# Fitting a minibinder to a β-sheet of a DUF3124 protein

An exposed β-strand offers backbone hydrogen bonds to any strand that lies beside it, but the partner's side chains must also suit the neighboring sheet, where hydrophobic and charged groups sit close together. This is the problem posed by the target, a DUF3124 domain-containing protein from a Bacteroidota bacterium. All structures and binding outcomes described here come from computation rather than measurement.

Target sequence: MKNKTLMLAWFILAFFLLSCNPEKEETKELPQHIQTITTTGALDISVGQMVYVPAYSQIHSVYSGDKDQMINFAVTLSIRNTDLQHPIIIKSVSYYDNDGTLLKEYVEKPIQLSKMASISFNIQQSDESGGVGANFIVKWGAEEEVYEPYIEAIMLGAHGTHGFAWRSPSYVIKEITK

Starting minibinder, 75 residues: QPELLFNFDNSLLKDVKKDGSPIEKDFSSNGNPFSATAYYKDDKIYLYIFDKKRGYLFQFIFDEDGNLLDLSVSR

Folding the sequences together gives this model.
């Protein structure tokens, strides 16, 4: 119905304005809504996880007359603290290429992610370094029991007259408890 | 196992008018409902694709000639 589509478009515009603000194009600075934790001597981390997230920086194009053509994806890794009361600590976000080579560590000092807050890490579409089988490893913890964070990667691309997106879920590979 | 969220034919972008009037289109992809909104602003074409079931919002930004300038997703 036209009214639902118009209301959705209006809602999308408002929602997008709220979403775009945190990741403004800064020259190598962290977004202001994220707090970096300085080491206080000891963090009493009682729970956490090591989480694996597959990612696709590229795929082979089946539409090419040249079978070596690649389609590049922009990759967004999203981490959401779904807890209503307590922060989580993002200890590391590590990006590996399809050969298992560490390409980048996104987190140099632990990041406190407030209740209901989210952070994303982006691989630009032009960045081909990850290849067809890239991966993220996310390590997070908390000082107390929290709802499990929501973690996923989104691959977004365009080829010819088509746009498309793929989602990678996350897989917990290690639980941490005191 | 990655899953396809959508595949969308962007050919509707040729119908976008420079007066800023939006074009709106509902579509289905891989069994899920989506809406698309495209409009012209400041020498660029903005395309928003909203996943009605799962809540993803995708943005594509094109120049006037249809070249992709940027893309992003939020949820």
């Amino acid at each position: 119905m036209k009214n639902k589509t118009l209301m959705l478009a209006w809602f999308i515009l408002a929602f997008f304005l709220l979403s775009c603000n945190p990741e403004k194009e800064e020259t190598k600075e962290l977004p202001q809504h994220i707090q970096t934790i300085t080491t206080t001597g000891a963090l009493d981390i009682s729970v956490g996880q090591m989480v694996y997230v597959p990612a696709y920086s590229q795929i082979h194009s089946v539409y090419s007359g040249d079978k070596d053509q690649m389609i590049n994806f922009a990759v967004t890794l999203s981490i959401r603290n779904t807890d209503l009361q307590h922060p989580i600590i993002i200890k590391s976000v590590s990006y590996y290429d399809n050969d298992g080579t560490l390409l980048k560590e996104y987190v140099e000092k632990p990041i406190q992610l407030s209740k209901m807050a989210s952070i994303s890490f982006n691989i630009q579409q032009s960045d081909e370094s990850g290849g067809v089988g890239a991966n993220f490893i996310v390590k997070w913890g908390a000082e107390e029991e929290v709802y499990e964070p929501y973690i996923e990667a989104i691959m977004l691309g365009a080829h010819g007259t088509h746009g498309f997106a793929w989602r990678s879920p996350s897989y917990v590979i290690k639980e941490i408890t005191k | 196992q990655p899953e396809l969220l959508f595949n969308f034919d962007n050919s509707l972008l040729k119908d976008v008018k420079k007066d800023g009037s939006p074009i709106e289109k509902d579509f289905s992809s891989n069994g899920n409902p989506f809406s698309a909104t495209a409009y012209y602003k400041d020498d660029k074409i903005y395309l928003y694709i909203f996943d009605k079931k799962r809540g993803y919002l995708f943005q594509f930004i094109f120049d006037e000639d249809g070249n992709l300038l940027d893309l992003s997703v939020s949820r």

The binder's first strand and the residue after it pair with the target's backbone between Thr161 and Arg167. Binder strands 5 and 6 cover the target's Ile154 and Leu156, while the binder's C-terminus reaches Arg80 and Glu152. Each step mutates the running best, initially this starting design, and is compared with it.

## Step 1: L71V

L71V leaves predicted binding unchanged. Leu71, in binder strand 6, rests against the target's Ala74, Leu156 and Gly157. The shorter valine keeps only Leu156, suggesting that the other contacts contribute little here. The starting design remains the running best.

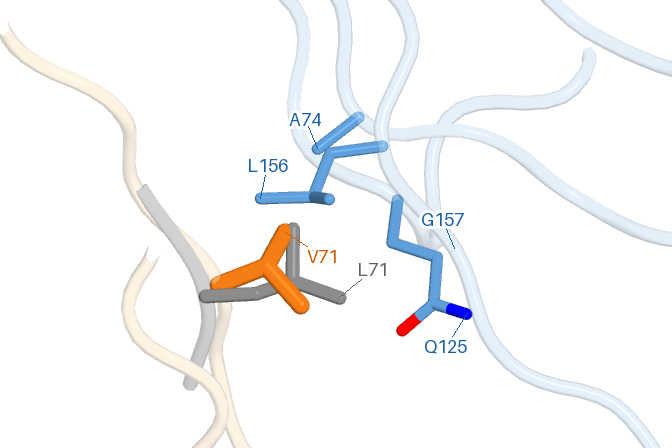
L71V near target Ala74, Gln125, Leu156 and Gly157, with the old side chain gray, the new one orange and target residues blue. Each close-up shows one of several predicted models, with close polar atoms joined by dashes; the text counts only contacts that most of the models share.

## Step 2: L5Q

With L5Q, predicted affinity is lower. Leu5, in the binder's first strand, contacts target Ile154, Ala165, Trp166 and Arg167, and pairs with the Ala165 backbone. Glutamine instead hydrogen-bonds to His162 in a shifted pose, and binder Glu3 loses its backbone pairing with Arg167. A polar amide probably suits this largely hydrophobic spot poorly. Leucine stays.

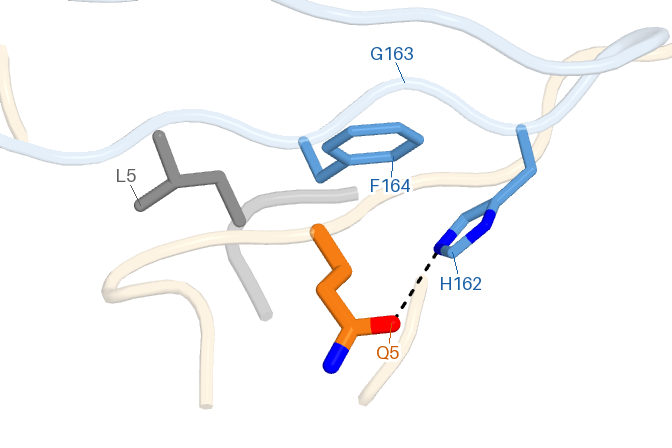
L5Q with target His162, Gly163 and Phe164, the old binder overlaid on the new pose.

## Step 3: L5F

L5F underperforms in silico. Phenylalanine preserves leucine's contacts, but binder Leu4 loses target Trp166, and binder Phe6 loses Leu156. The larger ring may disturb its neighbors, so position 5 appears to depend on shape as well as hydrophobicity. The mutation is dropped.

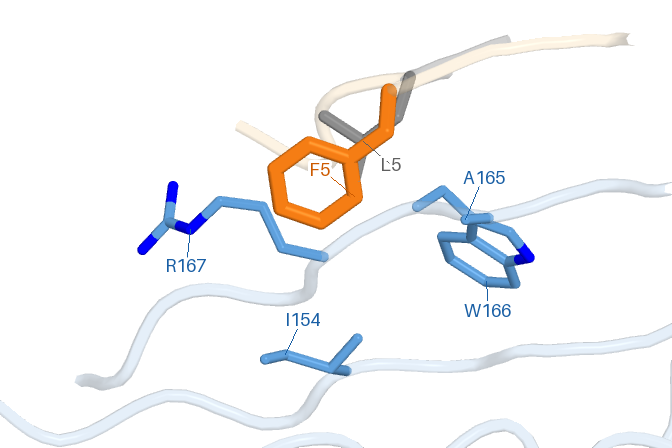
L5F beside target Ile154, Ala165, Trp166 and Arg167.

## Step 4: R75Q

Predicted binding is improved by R75Q. The binder's terminal Arg75 forms a salt bridge with target Glu152 and hydrogen bonds to Tyr150 and, through backbone, Arg80. Glutamine bonds to Ser78, Arg80 and Ser118, and the pose shifts so that binder Arg54 and Tyr56 also bond to Arg80. An amide can both donate and accept hydrogen bonds, and plausibly fits beside Arg80 better than another positive charge. This design becomes the running best.

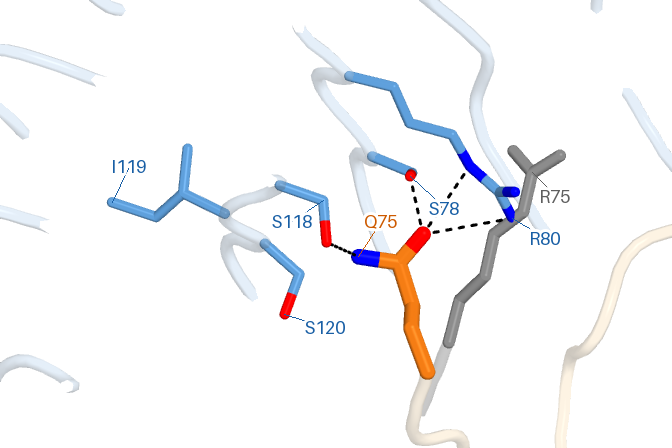
R75Q with target Ser78, Arg80, Ser118, Ile119 and Ser120, the old binder overlaid on the new pose.

## Step 5: L71V/Q75D

The pair L71V/Q75D is expected to hurt. Binder Val71 loses target Gln125 and Gly157. Asp75 forms a salt bridge with Arg80 but gives up glutamine's hydrogen bonds, while binder Arg54 and Tyr56 lose theirs to Arg80. Because L71V was neutral in the starting design, aspartate is the likelier cause: charge pairing may not repay the lost network. Neither mutation is kept.

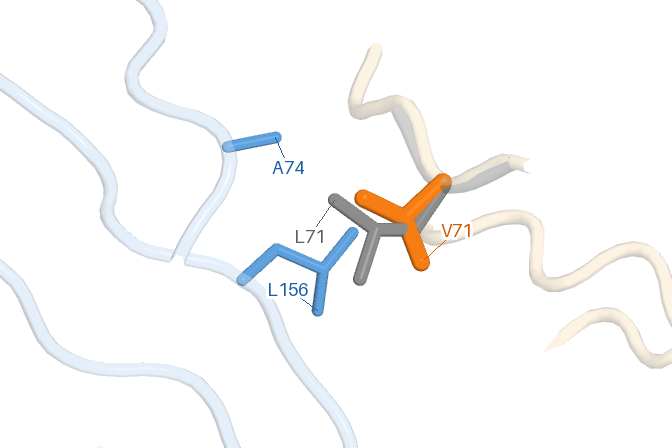
L71V with target Ala74 and Leu156, the old binder overlaid on the new pose.

## Step 6: N10F

N10F gives a higher predicted affinity. At the start of the binder's first helix, Asn10 touches only target Thr161. Phenylalanine retains the backbone hydrogen bond there and extends across Ala158, His162 and Gly163. The broad ring likely buries surface that asparagine leaves exposed, and the gain comes despite binder Glu3 losing a salt bridge with Arg167. Phe10 joins Gln75 in the running best.

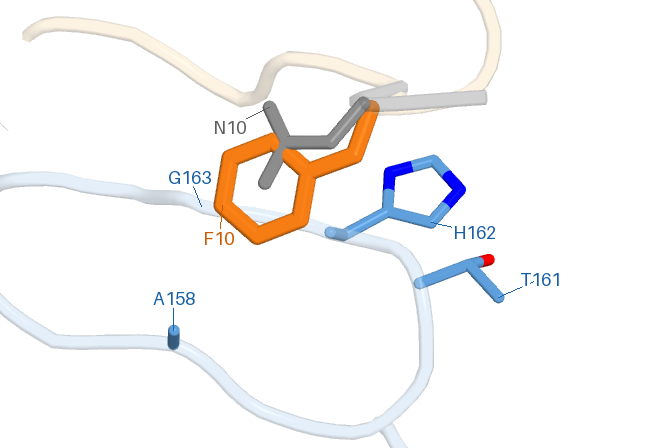
N10F with target Ala158, Thr161, His162 and Gly163, the old binder overlaid on the new pose.

## Step 7: E3V/F60V

Predicted binding is sharply reduced by E3V/F60V. Val3, in the binder's first strand, keeps the backbone pairing with target Arg167. In strand 5, Phe60 covers Leu156 and Gly163, whereas valine only grazes Leu156. The pose shifts, and binder Phe10 loses contact with Thr161 and His162. A gap left by the missing ring is a plausible explanation, although the two mutations are not separated. Both are discarded.

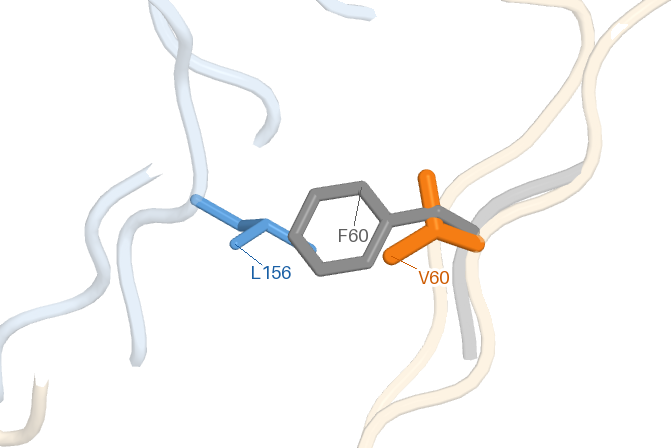
F60V with target Leu156, the old binder overlaid on the new pose.

## Step 8: Q1E/L68I

Q1E/L68I makes no appreciable difference to predicted affinity. The binder's terminal Gln1 brushes target Arg167 and Pro169, while Glu1 makes a backbone hydrogen bond to Tyr171. In a binder loop, Ile68 sits more firmly against Ala158 than leucine does, but Leu71 loses Gly157. These peripheral exchanges seem to matter little, and the running best stands.

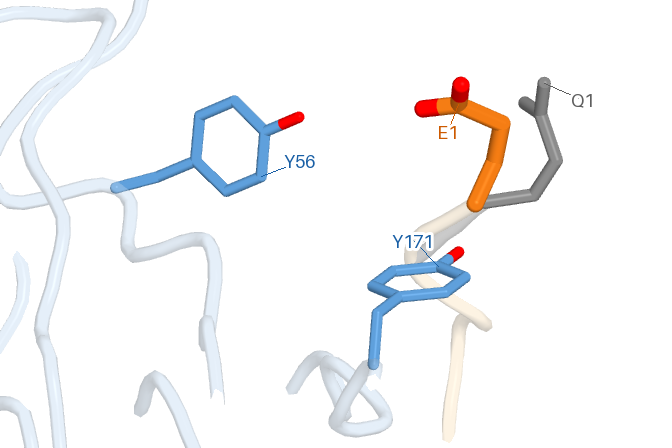
Q1E near target Tyr56 and Tyr171.

## Step 9: L69I/V73I

The L69I/V73I design outperforms the running best in silico. Both positions lie in binder strand 6, but neither leucine nor isoleucine at 69 makes steady contact with the target. Val73 meets target Thr76 and Ile154, and isoleucine, one carbon larger, also reaches Val75 and Leu156. Elsewhere, binder Glu3 regains its salt bridge, while Gln75 loses its hydrogen bond to Arg80. Fuller hydrophobic packing at 73 is the natural inference, though an indirect effect of Ile69 cannot be excluded. Both mutations are carried forward.

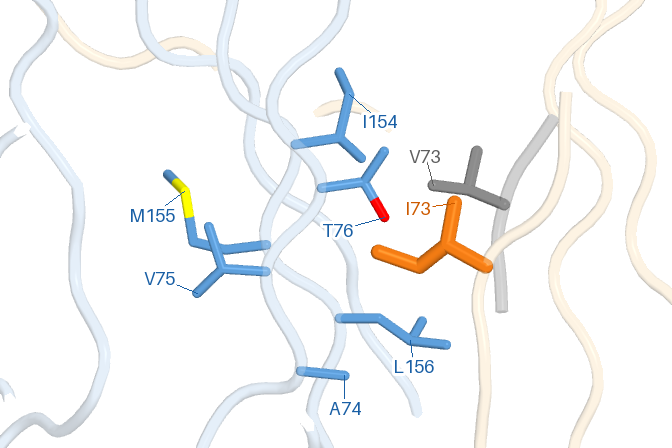
V73I with target Ala74, Val75, Thr76, Ile154, Met155 and Leu156.

## Step 10: F10D/L71M

Predicted affinity is far lower with F10D/L71M. Binder Met71 matches leucine's contacts with target Gln125, Leu156 and Gly157. Asp10, however, retains only a touch on Thr161, losing both the backbone hydrogen bond and the ring's wider coverage. Binder Asn7 also loses its bond to His162. Together with step 6, this points to position 10 as the probable cause, although methionine is not tested alone. The running best is retained.

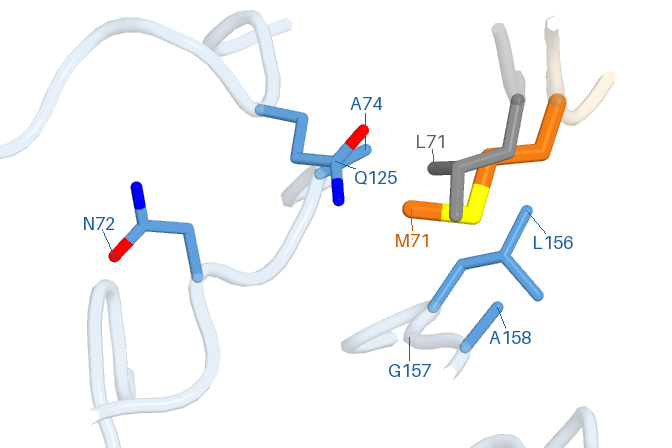
L71M with target Asn72, Ala74, Gln125, Leu156, Gly157 and Ala158.

## Step 11: R54E

Reversing a charge with R54E leaves predicted binding about the same. Arg54, in a binder loop, lies against the like-charged target Arg167. Glutamate keeps the backbone hydrogen bond to Arg80 and adds a salt bridge, but now sits near the target's negative Glu152, and binder Tyr56 loses a bond to Ser78. The gains and losses may cancel on this mixed-charge surface. Arg54 stays.

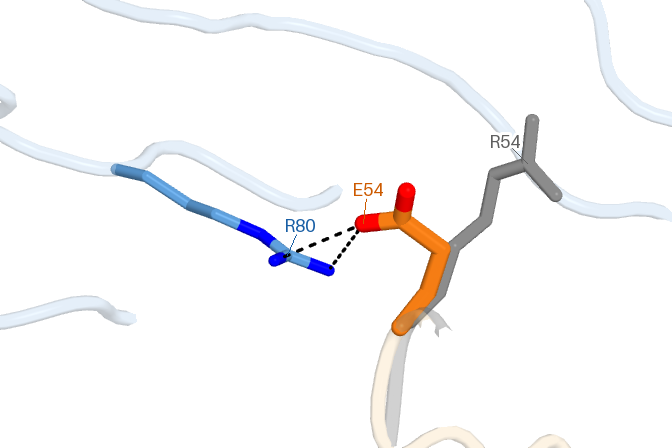
R54E with target Arg80, the old binder overlaid on the new pose.

## Step 12: E3D

E3D is expected neither to help nor to hurt. Both acids in the binder's first strand pair with the backbone of target Arg167 and form a salt bridge with its side chain, which seems flexible enough to accommodate either length. Glu3 is retained.

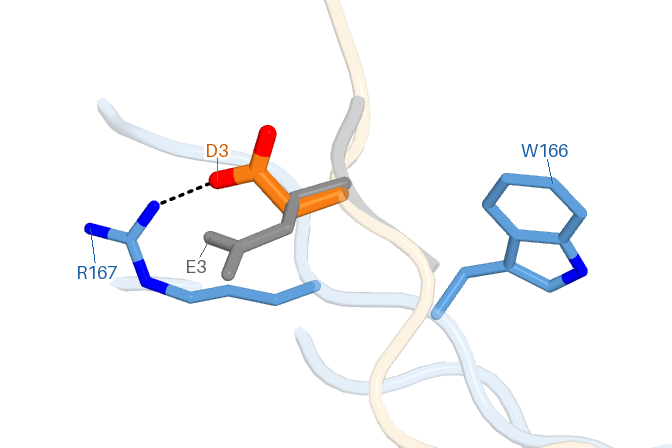
E3D beside target Trp166 and Arg167.

## Step 13: D9E

D9E performs on a par with the running best in silico. At the end of the binder's first strand, aspartate and glutamate both lean against target His162. The extra methylene finds no new partner and is not adopted.

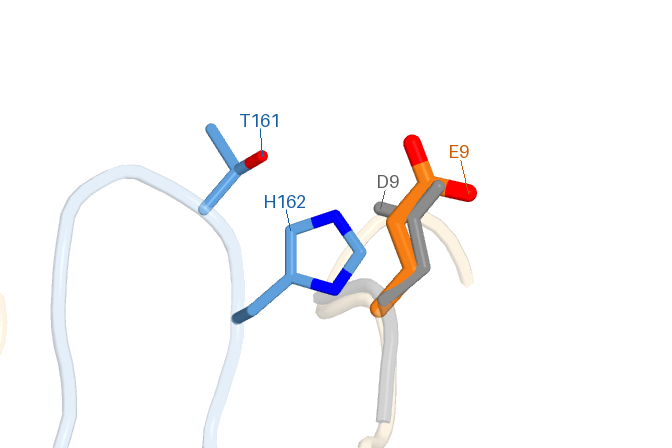
D9E beside target Thr161 and His162.

## Step 14: D9E/L68F

Predicted binding is unchanged by D9E/L68F. Binder Glu9 again rests on target His162. Leu68 only skims Ala158, whereas phenylalanine contacts both Ala158 and Gln125, and binder Phe60 also gains Ala158. Added contact at this rim apparently brings little benefit, and neither mutation is kept.

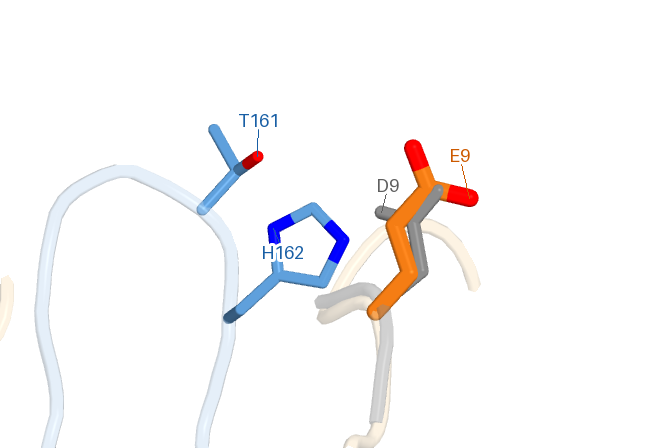
D9E, from the double mutant, with target Thr161 and His162.

## Step 15: D9Q

With D9Q, predicted affinity holds level. Neutral glutamine touches target His162 just as aspartate does, suggesting that this contact does not rely on a negative charge. Asp9 remains.

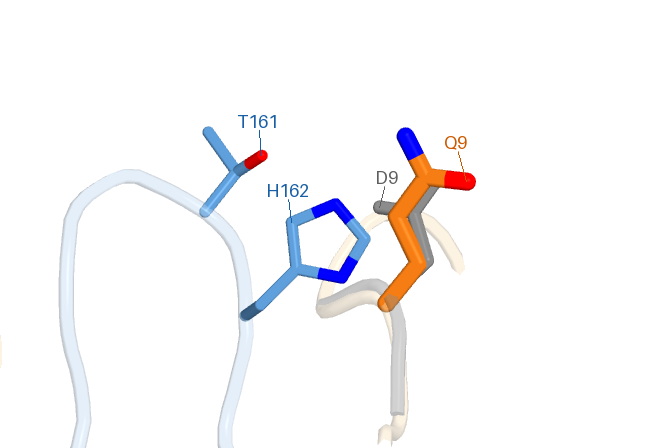
D9Q next to target Thr161 and His162.

## The resulting design

The overall best is the design from step 9, carrying N10F/L69I/V73I/R75Q. Its predicted binding is far better than that of the starting design, and its interface is modelled with confidence.

Final sequence: QPELLFNFDFSLLKDVKKDGSPIEKDFSSNGNPFSATAYYKDDKIYLYIFDKKRGYLFQFIFDEDGNLIDLSISQ

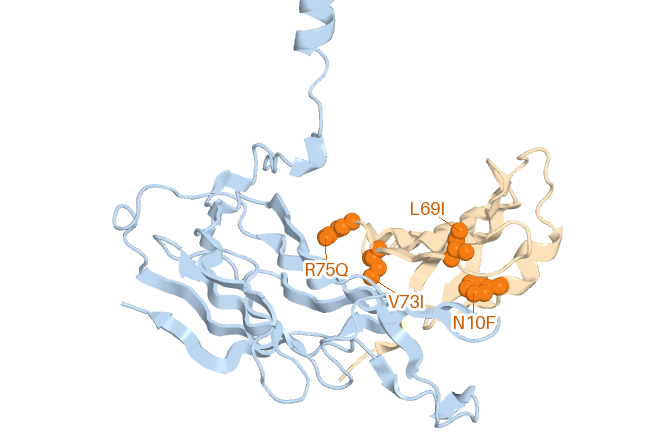
The final complex, with the target pale blue, the binder pale orange and side chains that differ from the start as orange spheres.

## What the target wants from a binder

The predictions favor a binder that pairs with the target's edge strand, here through the backbones of binder residues 3, 6, 8 and 10, and covers the adjacent hydrophobic surface. Binder position 5 prefers leucine to glutamine or phenylalanine. Position 10 favors an aromatic ring spanning target Ala158 and Thr161 to Gly163. Binder Phe58, Phe60 and Ile73 cover the patch around target Ile154 and Leu156, though the evidence for 60 and 73 comes from paired mutations and 58 is untested.

At the polar end, the predictions favor neutral glutamine at binder position 75 near target Ser78, alongside the hydrogen bonds of binder Tyr56. Binder positions 1, 9, 54, 68 and 71 tolerate some variation, and position 3 accepts either acid.

The changes to avoid are a polar or oversized residue at 5 and, probably, a small side chain at 10 or 60 or a charged one at 75. A new salt bridge or extra contact at the rim is not by itself a reason to expect tighter binding.